The binder covers an arginine-rich surface spanning helices, strands and a loop of a helix-turn-helix transcriptional regulator from Alphaproteobacteria.

Target sequence, possibly a single domain: MESGYCSDNLQSAVPVFAALGDPVRLSIVARLSENGPLPTVQLTDGTGGITRQGINRHLRVLEDAGLVESARVGRVRQWQLRAQQIAIIREHLDRLSAVWDARIEGLRAFVEDGDER

Starting design, an 84-residue helical minibinder: PPLPGYSEEEMNELYDAAGYVEDYVKKHYSKEDLALFRRGSDYALEHPEYLPRFAALLDRAADTESPAAYEAAVRFAIEVARQQ

Target residues R52, Q53, R57, R60, E63 and D64 form the helical part of the site, while R72 and R77 lie on strands and R75 in a loop. All structures are modelled, and each effect on binding comes from a calculation, not an experiment. Every trial modifies the working design, the best sequence so far.

Trial 1 makes the substitution K26L in binder helix 1, where lysine forms salt bridges with target E63 and D64. The variant is predicted to bind far worse. It has no reliable placement on the target, plausibly because leucine cannot pair with these acids.

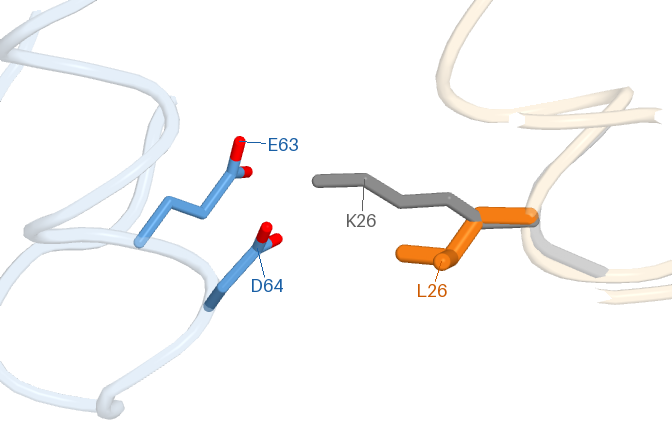
K26L overlaid on the earlier pose, with the old side chain gray, the new one orange and target E63 and D64 blue. Dashes in these pictures mark polar contacts in a single prediction; the text follows the consensus of the predictions, so the two can differ.

Trial 2 introduces Y15H in helix 1, replacing a tyrosine that rests against target R52 and Q53. It scores far below the working design. The binding arrangement is uncertain, and the smaller, more polar ring may cover these side chains poorly.

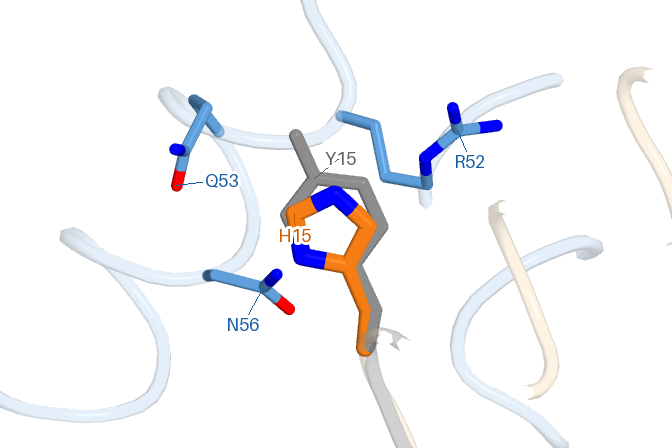
Y15H overlaid on the earlier pose, near target R52, Q53 and N56.

In trial 3, Y15L replaces the same ring against target R52 and Q53. The prediction puts it behind. Leucine keeps both contacts and binder E8 gains a salt bridge to R52, but binder D42 loses its packing and E46 its hydrogen bond with Q53. Tyrosine may help organize this neighborhood.

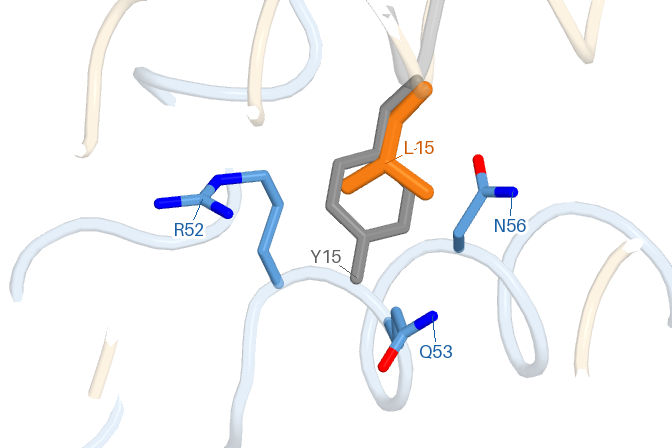
Y15L beside target R52, Q53 and N56.

Trial 4 combines Y15D, Y20F and R38Y. Y15 contacts target R52 and Q53, while Y20, also in helix 1, lies against target R72, R75 and R77 and hydrogen-bonds to the nearby backbone. R38 in helix 2 touches target R60 and pairs with D64. The combination is predicted to be harmful. D15 pairs with target R52 and hydrogen-bonds to N56, F20 retains only R72 and R77, and Y38 only R60. The lost interactions may outweigh the gains, although no single cause is isolated.

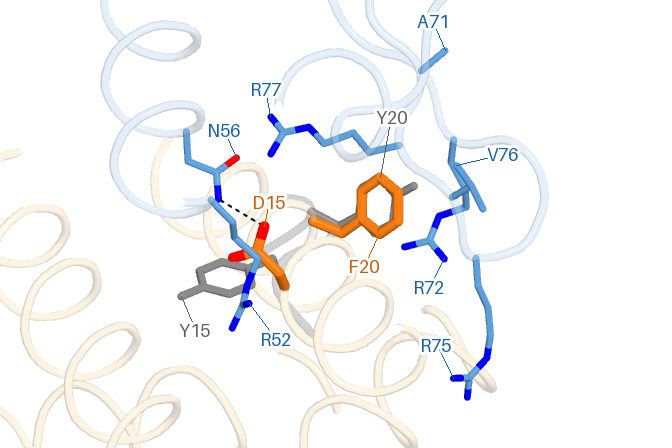
Y20F and Y15D among target R52, N56, R72, R75 and R77.

Trial 5 joins Y20S and R38K, at those same contacts, with D23F in helix 1, where aspartate pairs with target R77 near E63. Predicted binding is far worse. No dependable pose emerges, possibly because the ring at position 20 and a salt bridge disappear together.

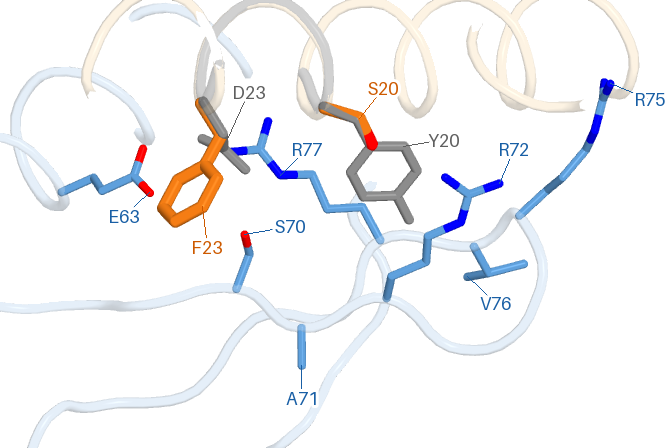
Y20S and D23F overlaid on the earlier pose, near target E63, R72, R75 and R77.

Trial 6 makes D42E, L45N and D63F. In helix 2, D42 contacts target Q53 and pairs with R57 and R60, while L45 grazes Q53. D63 in helix 3 pairs with target R75. The variant comes out far behind in the prediction. Its placement is uncertain, and disturbed charge pairing is one possible cause.

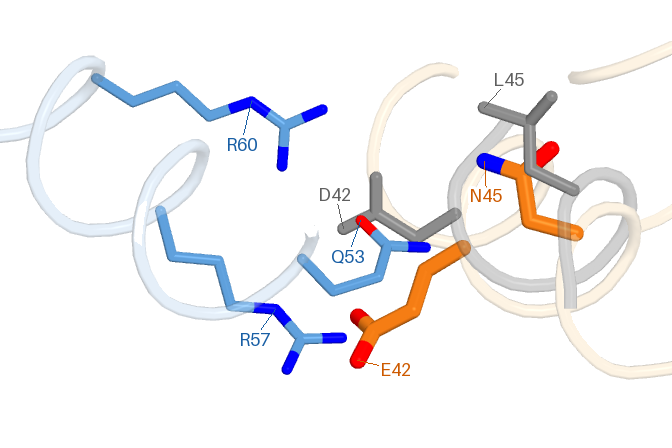
D42E and L45N overlaid on the earlier pose, near target Q53, R57 and R60.

Trial 7 tests D42A alone, at the aspartate contacting target Q53, R57 and R60. It is predicted to be very harmful. The model settles on no clear pose, suggesting that the carboxylate helps anchor helix 2 to the arginines.

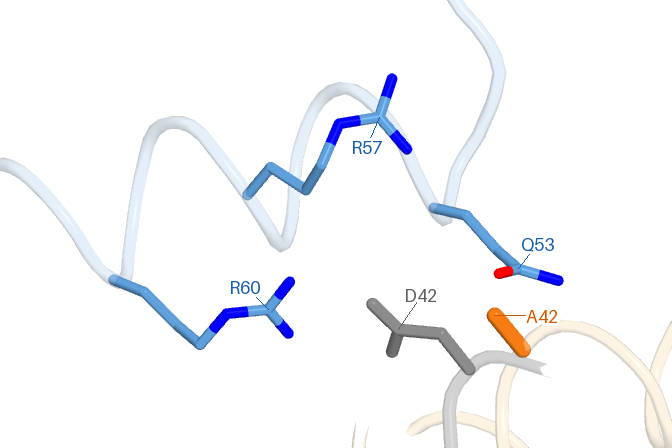
D42A beside target Q53, R57 and R60.

Trial 8 brings together Y15R, K26R and D63E, whose original residues meet target R52 and Q53, E63 and D64, and R75, respectively. This set scores far below the working design. Its contacts cannot be assigned reliably. R15 might repel target R52, but the other substitutions could also contribute.

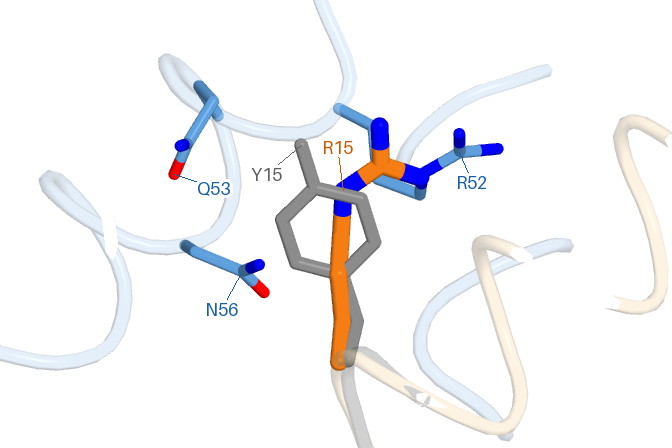
Y15R overlaid on the earlier pose, near target R52, Q53 and N56.

With Y15E, trial 9 exchanges the ring against target R52 and Q53 for an acid. The variant is predicted to bind much worse. No convincing pose results, so a charge complementary to R52 apparently cannot replace tyrosine's packing.

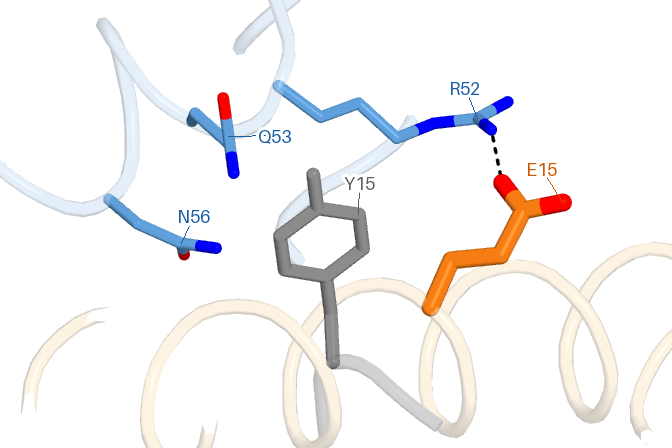
Y15E beside target R52, Q53 and N56.

Trial 10 isolates D42E, lengthening the acid that meets target Q53, R57 and R60. It falls far behind in the prediction. Glutamate keeps Q53 and R57 but loses the R60 salt bridge, and binder Y20 loses contact with target R75. Aspartate's shorter reach seems suited to engaging both arginines.

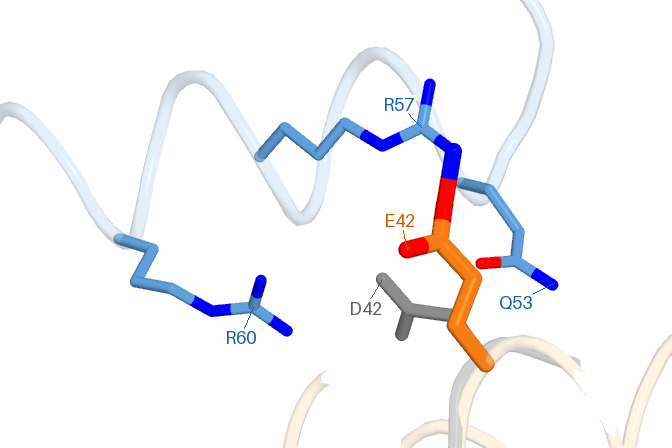
D42E beside target Q53, R57 and R60.

Trial 11 introduces M11L in helix 1, where methionine only brushes target R52. The variant is predicted to bind better and becomes the working design. Leucine packs against R52 and binder E8 gains a salt bridge to it, although binder E22 loses its packing against target R60. The branched side chain may fit the arginine's nonpolar stem more closely.

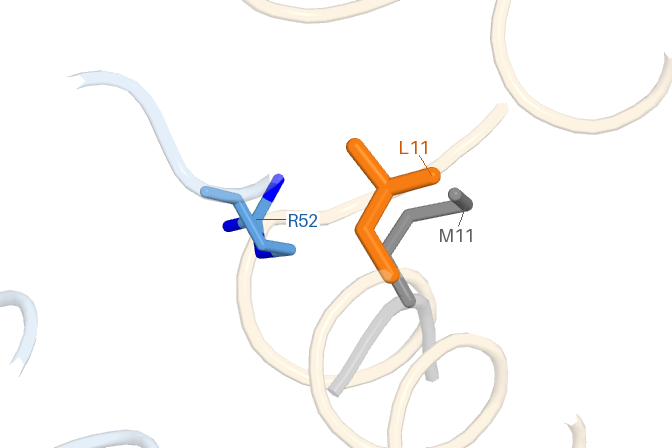
M11L beside target R52.

In trial 12, D16F replaces a helix 1 aspartate that hydrogen-bonds to target T40 and the R77 backbone. The result scores far below the working design. Its pose is unresolved, probably because the bulky ring cannot supply those hydrogen bonds.

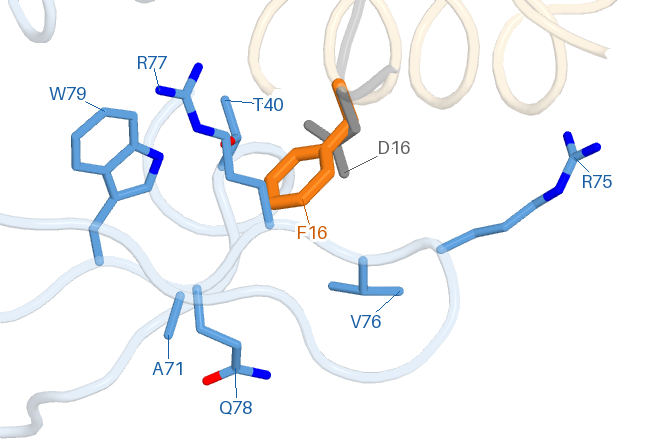
D16F overlaid on the earlier pose, near target T40, V76 and R77.

Trial 13 combines L11H, G19P and K26R in helix 1. L11 rests on target R52, G19 lightly touches R77, and K26 pairs with E63 and D64. Together they are predicted to be very harmful. No reliable complex emerges. Proline may distort the helix, though its effect is not isolated.

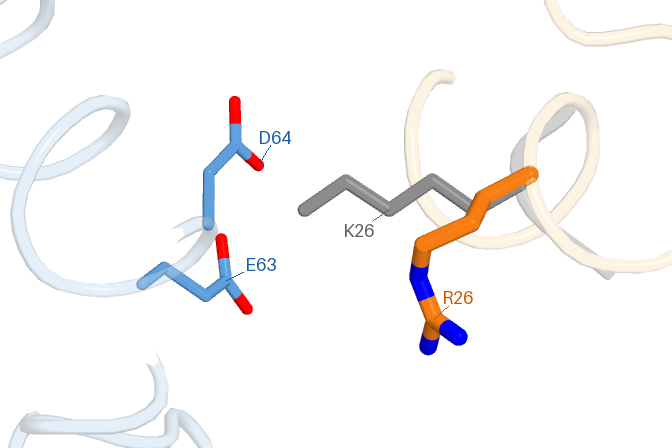
K26R overlaid on the earlier pose, near target E63 and D64.

Trial 14 makes Y15E, A62D and Y70W. Y15 contacts target R52 and Q53, the A62 backbone in helix 3 hydrogen-bonds to target R72, and Y70 in helix 4 grazes R72. The prediction places this variant far behind. E15 pairs with R52 and hydrogen-bonds to target N56, D62 pairs with R72, and W70 makes no lasting contact. Binder E8 loses its salt bridge and E65 its packing, so the new acids may merely displace existing partners.

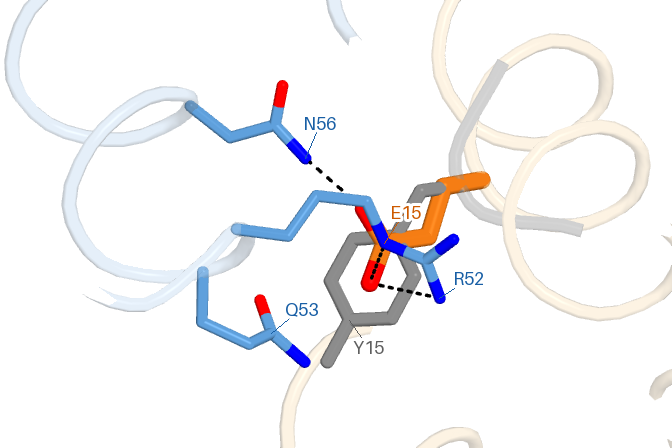
Y15E beside target R52, Q53 and N56.

Trial 15 applies E65D to a binder loop residue that lies against target R72 and forms a salt bridge with it. Predicted binding is worse. Aspartate scarcely contacts R72, presumably because it is too short.

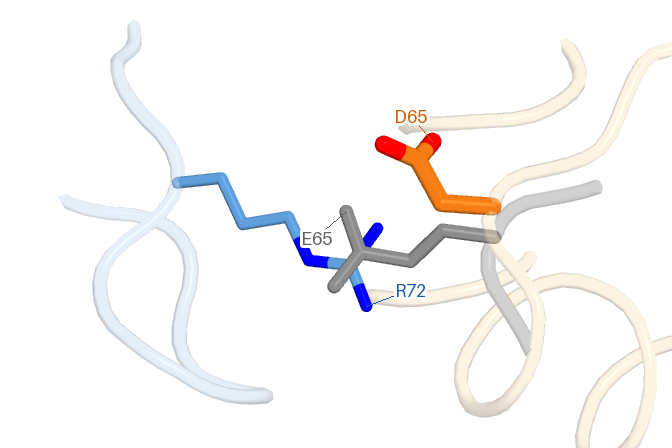
E65D beside target R72.

Trial 16 introduces E8H, L11P and G19D in helix 1, where E8 and L11 engage target R52 and G19 skims target R77. The variant scores far below the working design. Its placement is unclear. Helix distortion, a lost salt bridge or crowding at position 19 could each contribute.

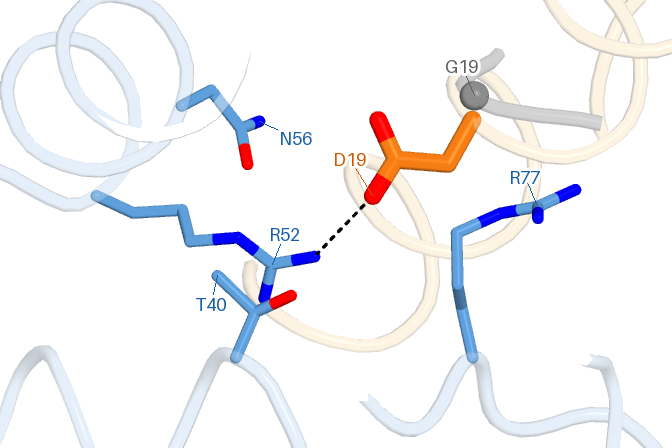
G19D among target T40, R52, N56 and R77.

In trial 17, E8D shortens the acid paired with target R52. The substitution is predicted to be harmless, scoring about level, and is not carried forward. The salt bridge persists, suggesting that either length serves here, although binder E46 loses its hydrogen bond to target Q53.

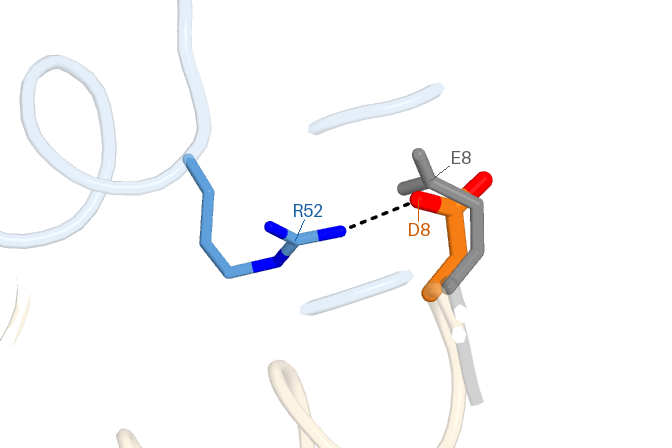
E8D beside target R52.

Trial 18 tests Y20N, where tyrosine lies against target R72, R75 and R77 and hydrogen-bonds to the V76 and R77 backbone. It comes out behind in the prediction. Asparagine touches and hydrogen-bonds to R77 alone, and the binder G19 backbone gains a bond to R77. These bonds apparently do not replace the ring's broad coverage.

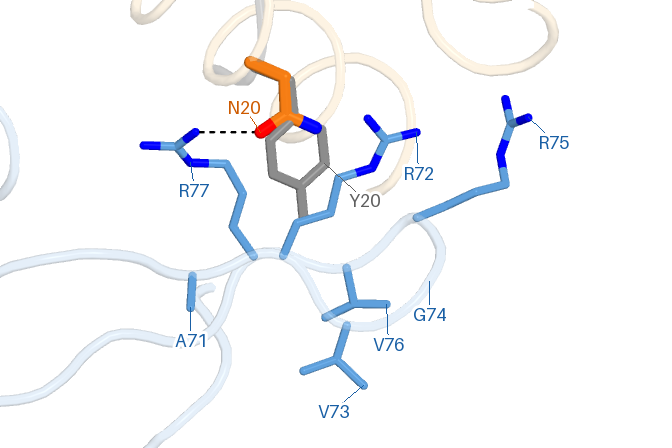
Y20N among target R72, R75, V76 and R77.

Trial 19 combines E13L, Y20F and D63N. E13 in helix 1 and D63 both pair with target R75, while Y20 sits against R72, R75 and R77. The variant comes out ahead in the prediction, and all three substitutions are kept. L13 packs against R75, N63 hydrogen-bonds to it, F20 retains the ring's packing without its hydrogen bonds, and binder D16 gains contact with target V76. Packing around R75 may compensate for the lost charges, but no substitution can be credited individually.

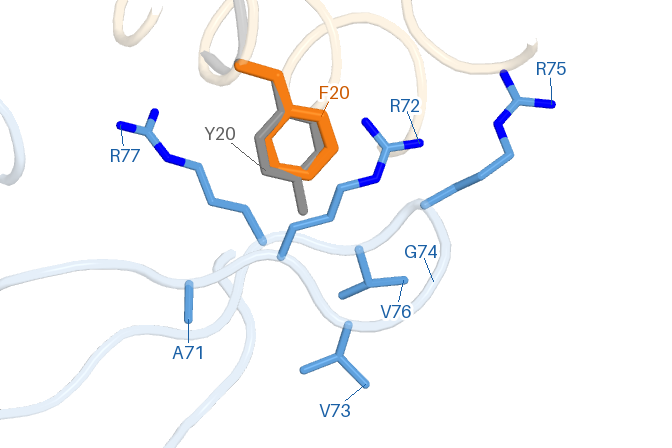
Y20F among target R72, R75, V76 and R77.

The best design overall carries M11L, E13L, Y20F and D63N. It is predicted to bind far better than the start, with a confidently modelled interface.

Final sequence: PPLPGYSEEELNLLYDAAGFVEDYVKKHYSKEDLALFRRGSDYALEHPEYLPRFAALLDRAANTESPAAYEAAVRFAIEVARQQ

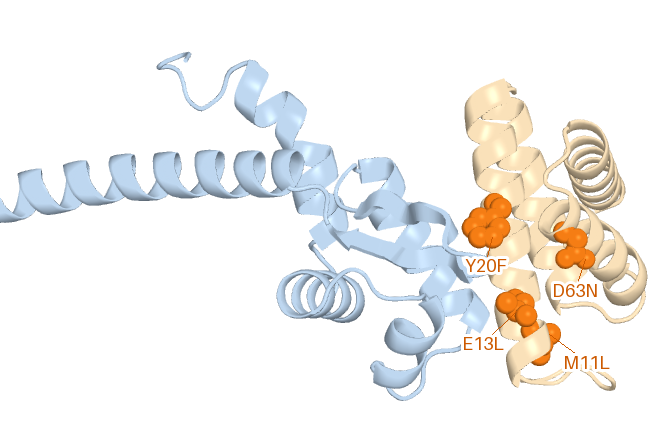
The final complex, with the target pale blue, the binder pale orange and the substituted side chains as orange spheres.

The predictions favor a binder that meets this target's arginines with both well-placed acids and nonpolar packing. Binder position 42 prefers aspartate for target R57 and R60, position 16 aspartate for T40 and the R77 backbone, and position 65 the longer glutamate for R72. Position 8 accepts either acid opposite R52, while lysine at 26 complements target E63 and D64.

For packing, they favor leucine at binder position 11 and tyrosine at 15 against target R52, and an aromatic ring at 20 among R72, R75 and R77. Binder L13 and N63 around target R75 are supported only as a set with F20. The changes to avoid are replacing Y15, putting a small polar residue at 20, removing the charge at 16, 26 or 42, and altering acid length at 42 or 65. Proline in helix 1 also looks unfavorable, although it appears only alongside other substitutions.